# Nanobody substitutions against a Cyanophyceae DUF4087 domain-containing protein

The target is a DUF4087 domain-containing protein from Cyanophyceae: MKPFHFLLFPVPCSLSRSAIPTIISCFFTLNLPANALETRCGWLSNPTPANWFLKDTEGTWTLSVQGGYQASGMENIPDLDGPEYVKTNGNYGYTCACLDVNTESSQMRITSIQSVQPLSLSTCQEDPNLPAW

The starting nanobody, numbered sequentially along its chain, is: EVQLVESGGGLVQPGGSLTLSCAASGSNFSKYDMAWYRQAPGKKRELVAGIVTSGFAYYMDSVKGRFTISRDNAKNSVYLQMNSLRAEDTAVYYCAASYGLAGSGEYQYWGQGTLVTVSS

A model of the two together, with the target as the first chain:
């Protein structure tokens, strides 16, 4: 979710004369806004149908669970095939990728997916910021 | 590193229930993705269920609705509640753990297994 910082400009409501103030009232509903977009890189994993995760240095983020939670923007995940896709269960498996996402950290969930950039496997295998096996 | 010890296997009748436990030793248990695999005689080891670090669980279709994986990070333990057991669930069940990213679908640490036999 993007953090939303309200820039409140004080509107002087007291002119010393009693005028009917034309107040531009910015009613901010106090819906907590989505966090800012983050780029998260790591192992994009689809181990079984409709179960999608991103493993990075902070742990495993959930994109979707079959019959349950699903991030917005799952359609932005491209068809993952070819030599940089590792099959571990029939056609299911994993690849290295960077995703531009919003997150909800208390539940380790990806809430939205804006883009997915598949990477070579060696990029994740050799990334010093990703935990070694 | 982590060491994993499964327990709770045994002989059970079809339709019965069994709870498997996996005790993990070592630090940082909450950072591990955990799974149960099984291997029937003459068959490949297959995934049964997984539970990621955030606590979300996923299942193979053949067990979904009958089995429940759970974890207790305070006890360094993972569990598999198996209900409505069938003869085809007969297998050695293995606890597996993954920390780090040498293949996100691959598990680096394995227990020795616990035998579940479903037979009348």
């Amino acid at each position: 979710m993007k953090p939303f910082h309200f820039l409140l400009f004080p509107v002087p409501c007291s002119l010393s004369r009693s005028a009917i103030p034309t107040i531009i009232s910015c009613f901010f509903t106090l819906n907590l806004p989505a966090n800012a977009l983050e780029t998260r890189c790591g192992w994009l994993s689809n181990p079984t149908p409709a179960n999608w995760f991103l493993k990075d240095t902070e742990g495993t983020w959930t994109l979707s669970v079959q019959g349950g939670y699903q991030a917005s923007g799952m359609e932005n995940i491209p068809d993952l095939d070819g030599p940089e896709y590792v099959k571990t269960n029939g056609n299911y498996g994993y690849t290295c990728a960077c995703l531009d996402v919003n997150t909800e950290s208390s539940q380790m969930r990806i809430t939205s997916i804006q883009s997915v950039q598949p990477l070579s496997l060696s990029t994740c295998q050799e990334d010093p910021n990703l935990p070694a096996w | 590193e982590v060491q994993l010890v499964e327990s709770g296997g045994g002989l059970v009748q079809p339709g019965g229930s069994l709870t498997l436990s996996c005790a993990a030793s070592g630090s940082n248990f909450s950072k591990y993705d955990m799974a149960w695999y099984r291997q029937a005689p003459g068959k490949k080891r297959e995934l049964v269920a997984g539970i990621v670090t955030s606590g979300f669980a996923y299942y193979m279709d053949s067990v979904k609705g009958r089995f429940t994986i759970s974890r207790d990070n305070a006890k360094n333990s993972v569990y598999l509640q198996m209900n409505s057991l069938r003869a085809e669930d007969t297998a050695v069940y293995y606890c597996a753990a993954s920390y780090g990213l040498a293949g996100s679908g691959e598990y680096q640490y394995w227990g020795q297994g616990t035998l579940v036999t479903v037979s009348s």

Every structure and binding outcome described here is computed rather than measured.

## Phe56→Pro, Tyr58→Trp and Gln108→Tyr

The starting nanobody is the first reference. Its Phe56 lies against target Thr62, Val65 and Arg109, its Tyr58 against Pro47, Asn51 and Phe53, and its Gln108 against Trp133. What happens when all three change?

Predicted binding is weaker, and no reliable pose emerges. Proline may distort CDR2, but its effect cannot be separated from the others.

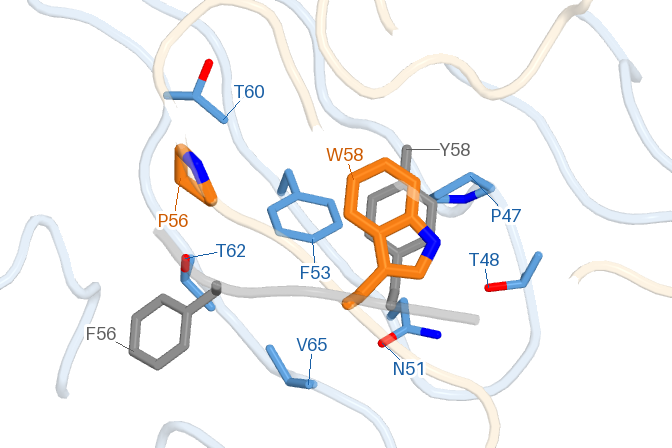
Tyr58→Trp and Phe56→Pro (old side chains gray, new orange) near target Pro47, Phe53 and Val65 (blue). Dashes in these pictures mark polar contacts in a single prediction; the discussion ignores those that don't recur across predictions.

## Ser54→Tyr

Ser54 in CDR2 touches target Met108. How does an aromatic ring fare here?

The calculation strongly disfavors it and cannot place the binder with confidence. The space beside target Met108 may be too tight for tyrosine.

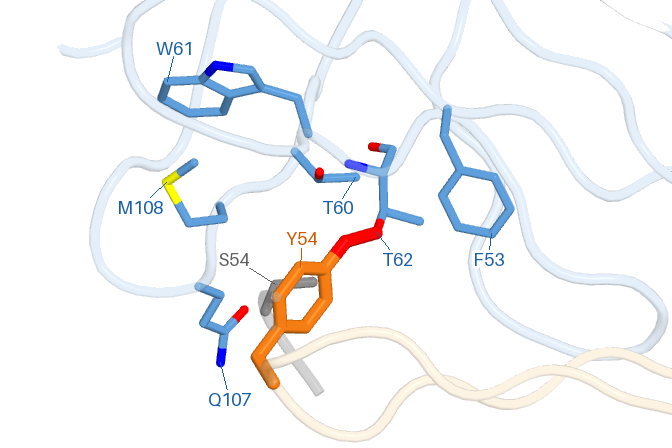
Ser54→Tyr near target Thr60 and Met108.

## Asp33→Asn, Gly100→Ala and Leu101→Asn

Asp33 in CDR1 forms a salt bridge with target Lys55 and a hydrogen bond to Thr60. In CDR3, Gly100 grazes the target, while Leu101 rests on target Trp43, Lys55 and Pro131. What do these substitutions do?

They make predicted binding much weaker and leave the pose uncertain. Losing both a charge pair and a hydrophobic contact is a plausible cause.

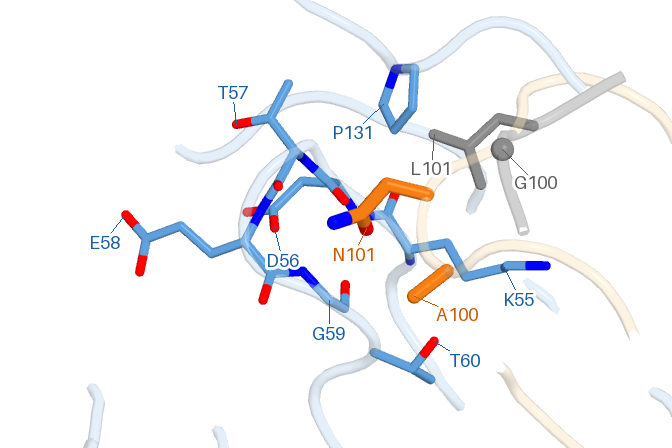
Leu101→Asn and Gly100→Ala, overlaid on the reference pose, near target Lys55 and Pro131.

## Lys31→Trp

Lys31 in CDR1 makes no lasting contact with the target. Does its identity matter?

It does in the calculation, which disfavors tryptophan. The candidate has no dependable pose, and the contacts do not explain why.

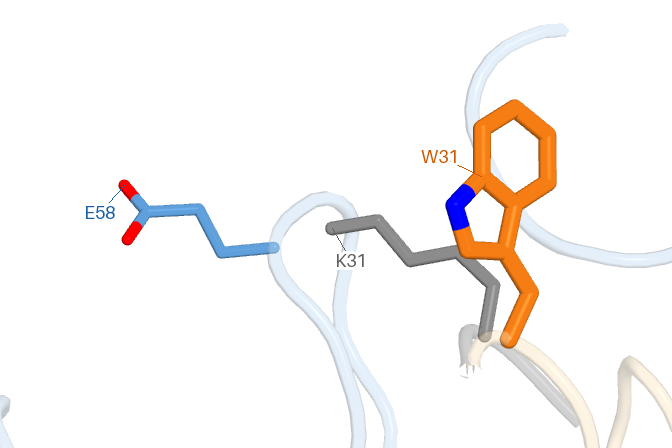
Lys31→Trp near target Glu58.

## Tyr58→Lys

The ring of binder Tyr58 meets target Pro47, Asn51 and Phe53. How does lysine compare?

Predicted binding is far weaker, with no convincing placement. This largely nonpolar patch probably suits a flat ring better than a flexible, charged chain.

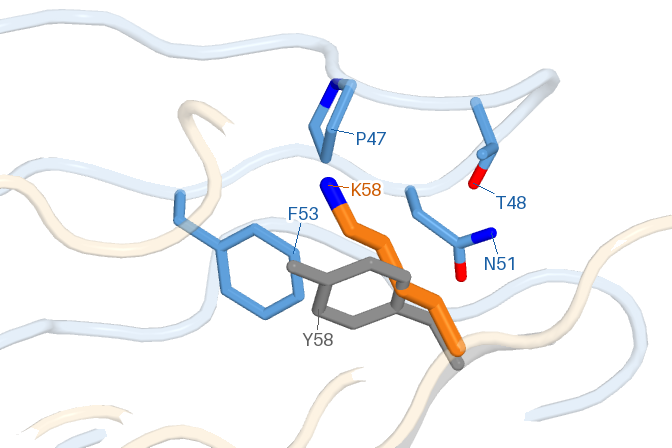
Tyr58→Lys, overlaid on the reference pose, near target Pro47, Asn51 and Phe53.

## Ser98→Lys, Tyr99→Val and Ser104→Gly

In CDR3, Ser98 hydrogen-bonds to target Lys55, Tyr99 brushes target Ala132 and Trp133, and Ser104 touches target Tyr94. What follows from replacing them?

The candidate is strongly disfavored by the calculation, and its pose is unresolved. The new lysine may repel target Lys55, and glycine may loosen the loop.

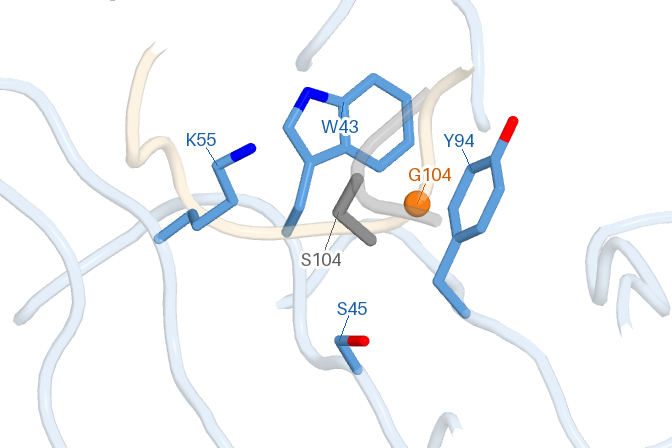
Ser104→Gly, overlaid on the reference pose, near target Trp43 and Tyr94.

## Phe56→Arg, Ser98→Leu and Gly103→Ser

Binder Phe56 contacts target Thr62, Val65 and Arg109. In CDR3, Ser98 bonds to target Lys55 and Gly103 skims target Trp43 and Tyr94. Which way does the prediction move?

It moves toward much weaker binding, without a trustworthy pose. Arginine could be repelled by target Arg109, and a leucine side chain cannot hydrogen-bond, though neither effect is isolated.

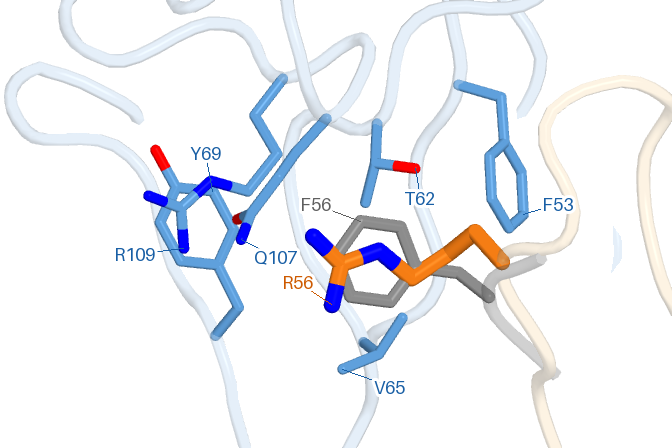
Phe56→Arg near target Thr62, Val65 and Arg109.

## Thr53→Ser, Phe56→Trp and Ala102→Leu

In CDR2, Thr53 hydrogen-bonds to the backbone of target Thr60, and Phe56 meets target Thr62, Val65 and Arg109. Ala102 in CDR3 touches target Trp133. How does this combination fare?

Predicted binding is stronger, and the candidate becomes the reference. Binder Ser53 only grazes target Thr60, while Trp56 keeps the old ring's partners and adds target Tyr69 and a hydrogen bond to the Gln107 backbone. Binder Leu102 reaches target Phe53, and its backbone bonds to target Ser45.

Elsewhere, binder Met60 gains contact with target Thr48, and target Lys55 bonds to the backbone of binder Tyr99 instead of Ser98. Added nonpolar contact may help, but no single substitution can take the credit.

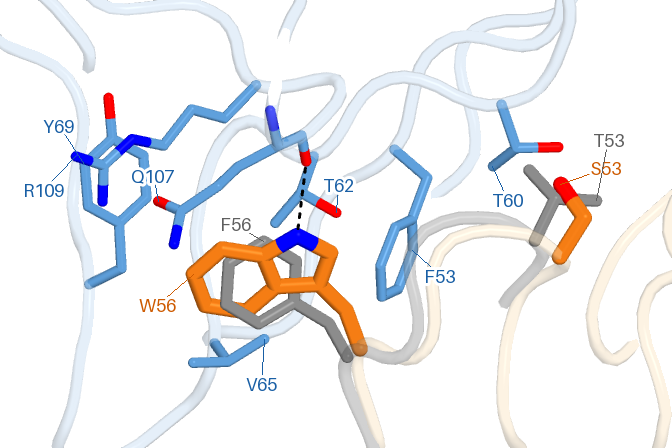
Phe56→Trp and Thr53→Ser near target Thr60, Tyr69 and Gln107.

## Ser53→Thr

Binder Ser53 has only slight contact with target Thr60. What does restoring threonine do?

The calculation disfavors it, so serine is preferred in this background. Threonine touches target Thr60 just as lightly, leaving the difference unexplained by contacts.

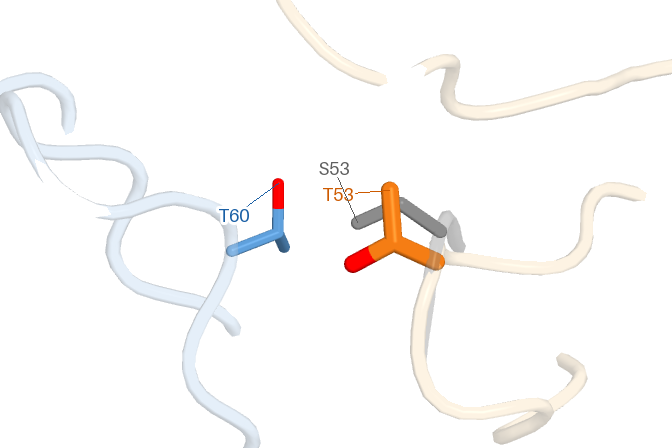
Ser53→Thr beside target Thr60.

## Leu102→Gly

Binder Leu102 lies against target Phe53 and bonds through its backbone to target Ser45. What if its side chain goes?

Predicted binding weakens. Gly102 makes no steady contact, binder Tyr99 loses its bond to target Lys55, and binder Leu101 loses contact with target Tyr94. Leucine probably both supplies nonpolar surface and steadies CDR3.

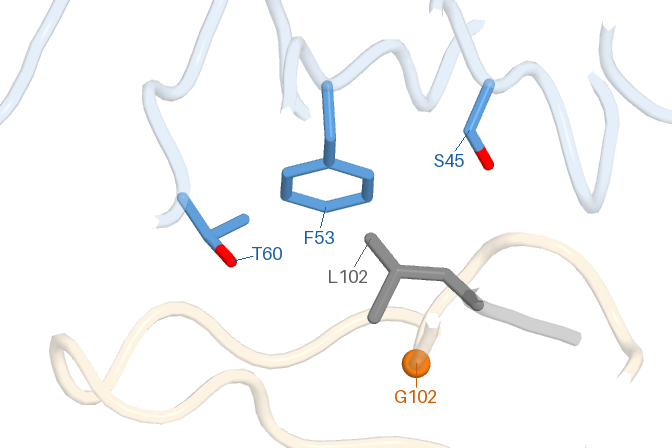
Leu102→Gly near target Ser45 and Phe53.

## Ala57→Val, Gly100→Glu and Glu106→Leu

Ala57 in CDR2 skims target Asn51 and Val65. In CDR3, Gly100 grazes target Lys55 and Pro131, and Glu106 rests on target Trp133. How is this set received?

It is heavily disfavored by the calculation, which settles on no clear pose. Larger side chains at 57 and 100 may crowd the interface.

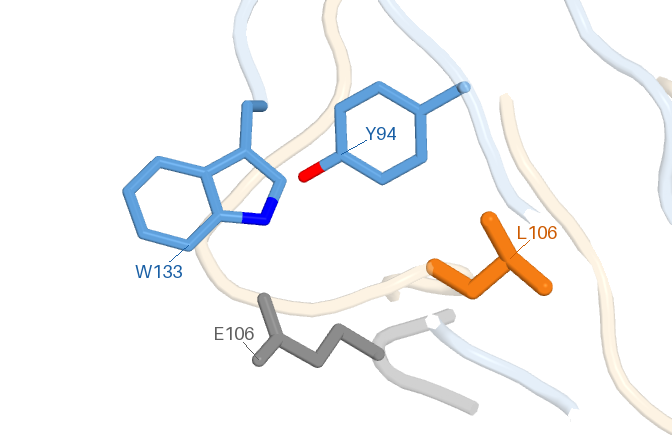
Glu106→Leu, overlaid on the reference pose, near target Tyr94 and Trp133.

## Trp56→Val

Binder Trp56 covers target Thr62, Val65, Tyr69 and Arg109 and bonds to the Gln107 backbone. What does the smaller valine do?

Predicted binding is much stronger, making this the new reference. Val56 trades those contacts for target Phe53. Binder Lys64 regains a hydrogen bond to target Gln66, while binder Tyr99 and Leu102 lose their backbone bonds to the target. A compact hydrophobic residue may let CDR2 sit more comfortably, even though it touches less.

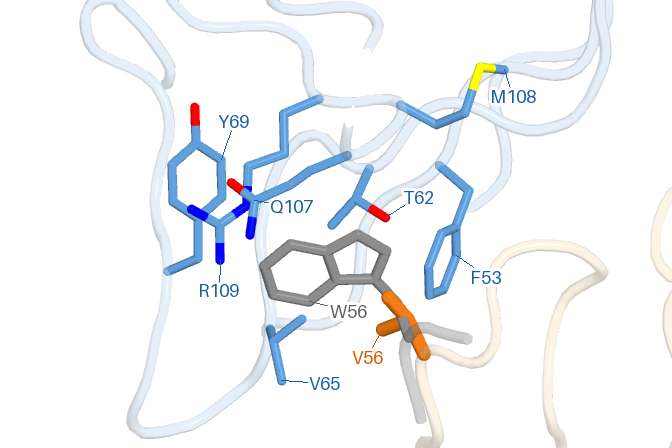
Trp56→Val near target Phe53, Thr62 and Val65.

## Tyr59→Arg, Gly100→Asn and Leu102→Ile

Binder Tyr59 and Gly100 lightly touch target Thr48 and Lys55, respectively, and binder Leu102 now lies on target Trp133. What comes of changing them together?

The result is far weaker predicted binding and an uncertain pose. CDR3 may need glycine's backbone freedom at 100 or resist isoleucine's branching, though the arginine could also matter.

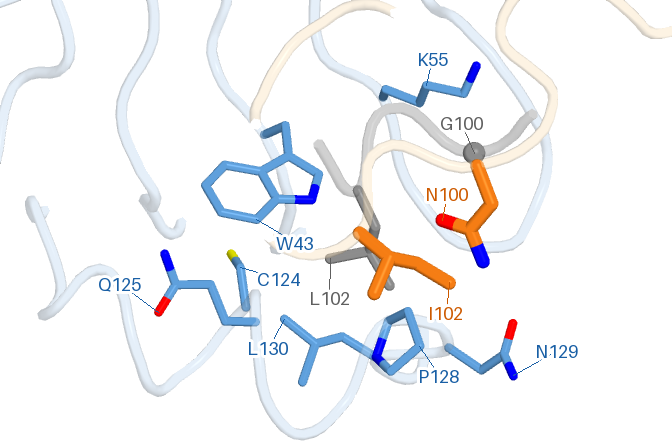
Leu102→Ile and Gly100→Asn near target Trp43, Lys55 and Leu130.

## Val56→Ala, Tyr58→Lys and Tyr99→Pro

Binder Val56 and Tyr58 share target Phe53, while binder Tyr99 brushes target Pro131 and Ala132. How does this candidate compare?

The calculation strongly disfavors it and yields no reliable complex. Tyr58→Lys, already costly alone in the starting design, is a likely contributor.

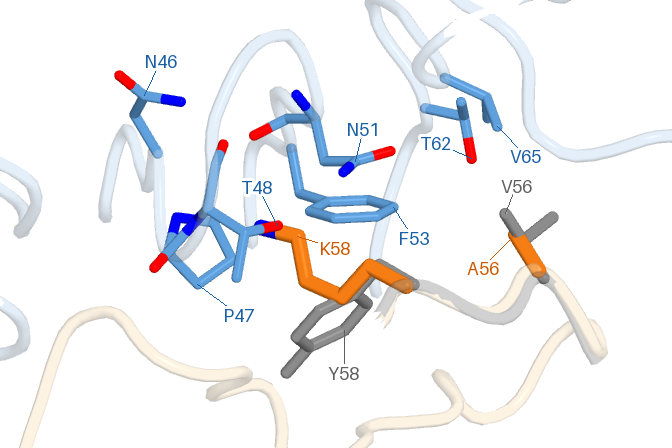
Tyr58→Lys and Val56→Ala, overlaid on the reference pose, near target Pro47 and Phe53.

## Tyr58→Met, Leu101→Glu and Leu102→Met

Binder Tyr58 contacts target Pro47, Asn51 and Phe53. In CDR3, Leu101 meets target Trp43 and Lys55, and Leu102 meets target Trp133. What do these replacements bring?

Binding is predicted to be much weaker, and the placement is doubtful. Glutamate might pair with target Lys55, but burying its charge beside Trp43 could cost more, as could losing the binder's ring at 58.

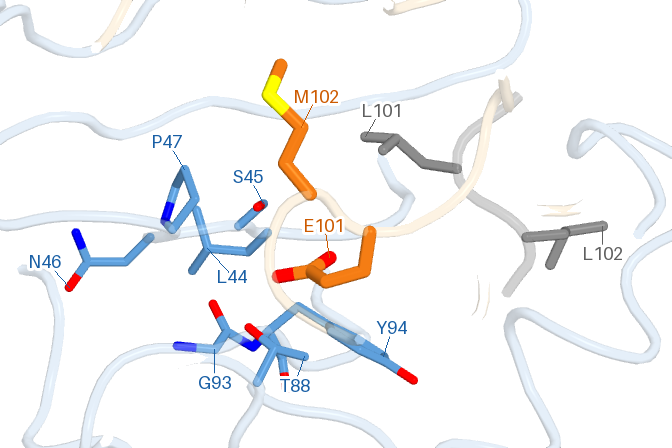
Leu101→Glu and Leu102→Met, overlaid on the reference pose, near target Ser45 and Tyr94.

## Asp33→Gly, Tyr99→Phe and Leu101→Ser

Binder Asp33 hydrogen-bonds to target Thr60. In CDR3, Tyr99 skims target Pro131 and Ala132, and Leu101 rests on target Trp43 and Lys55. What is the effect of trimming all three?

This candidate is strongly disfavored by the calculation and lacks a credible pose. Losing the aspartate's bond and the leucine's nonpolar bulk probably matters more than losing tyrosine's hydroxyl.

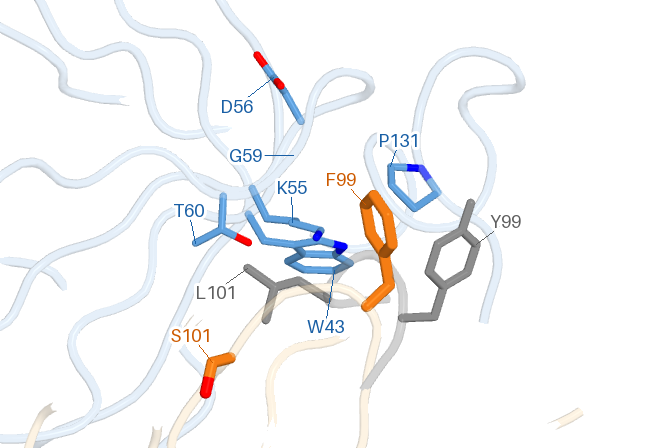
Leu101→Ser and Tyr99→Phe, overlaid on the reference pose, near target Trp43, Lys55 and Pro131.

## Ser53→Ile, Leu101→Gly and Glu106→Gly

Binder Ser53 grazes target Thr60. In CDR3, Leu101 contacts target Trp43 and Lys55, and Glu106 brushes target Val86, Thr88 and Tyr94. Where does this combination land?

Predicted binding is weaker. Binder Ile53 meets target Gly59 and Met108, but both new glycines make only faint contact, and binder Met60 loses target Asn89. The added CDR2 contact may partly offset the missing leucine.

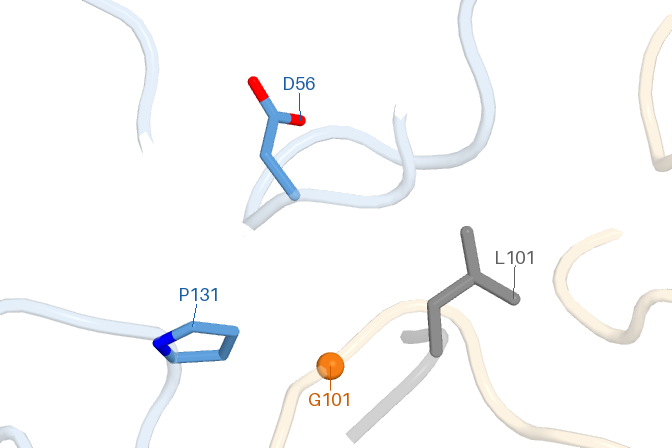
Leu101→Gly near target Asp56 and Pro131, with the reference overlaid on the candidate's pose.

## Val52→Pro, Tyr99→Ala and Leu102→Pro

Val52 in CDR2 sits against target Phe53 and Thr60. In CDR3, Tyr99 skims target Pro131 and Ala132, and Leu102 touches target Trp133. How do two prolines and an alanine fare?

The calculation disfavors them by a wide margin. Yet Pro52 keeps valine's partners, the Ala99 and Pro102 backbones bond to target Lys55 and Ser45, respectively, and binder Lys64 gains a bond to the target Gln66 backbone. These contacts do not explain the result, though loop strain or losing leucine's contact with target Trp133 might.

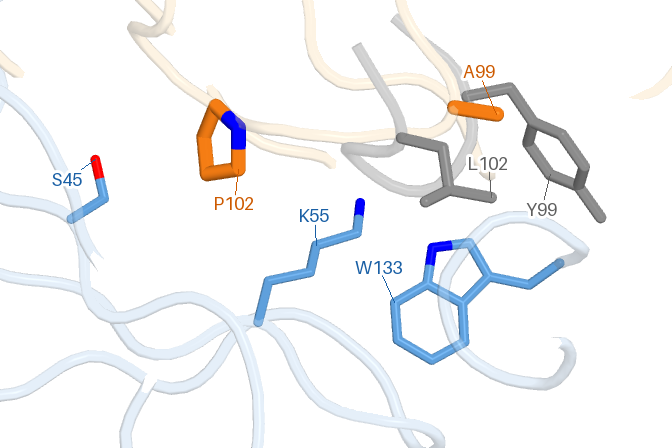
Leu102→Pro and Tyr99→Ala near target Ser45, Lys55 and Trp133, with the reference overlaid on the candidate's pose.

## The final design and what the target wants

The best design overall carries Thr53→Ser, Phe56→Val and Ala102→Leu: EVQLVESGGGLVQPGGSLTLSCAASGSNFSKYDMAWYRQAPGKKRELVAGIVSSGVAYYMDSVKGRFTISRDNAKNSVYLQMNSLRAEDTAVYYCAASYGLLGSGEYQYWGQGTLVTVSS

Its predicted binding is much stronger than that of the start, and its interface is modelled with moderate confidence.

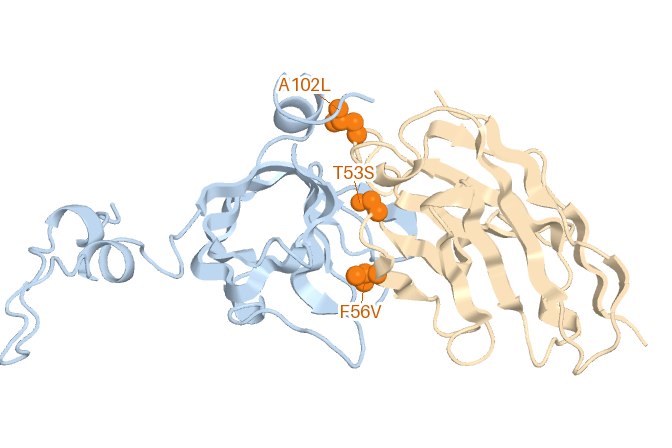
The final complex, with the target pale blue, the binder pale orange and side chains that differ from the start as orange spheres.

The predictions favor a CDR2 that gathers Val52, Val56 and Tyr58 around target Phe53, with the tyrosine also covering target Pro47 and Asn51. Single substitutions support compact valine over tryptophan at 56, tyrosine over lysine at 58, and small serines at 53 and 54.

In CDR3 they favor hydrophobic side chains, with Leu101 against target Trp43 and Lys55 and Leu102 against target Trp133, although only 102 is tested alone. Hydrogen bonds from binder Asp33, Lys64 and Ser104 to target Thr60, Gln66 and Tyr94, respectively, complete the modelled interface, along with framework Met60 against target Thr48 and Asn89.

The calculations argue against large aromatics at binder positions 31 and 54 and glycine at 102. Less certainly, because these changes come only in combinations, they also argue against loop prolines, polar or tiny residues at 101, and replacing Asp33 or Gly100.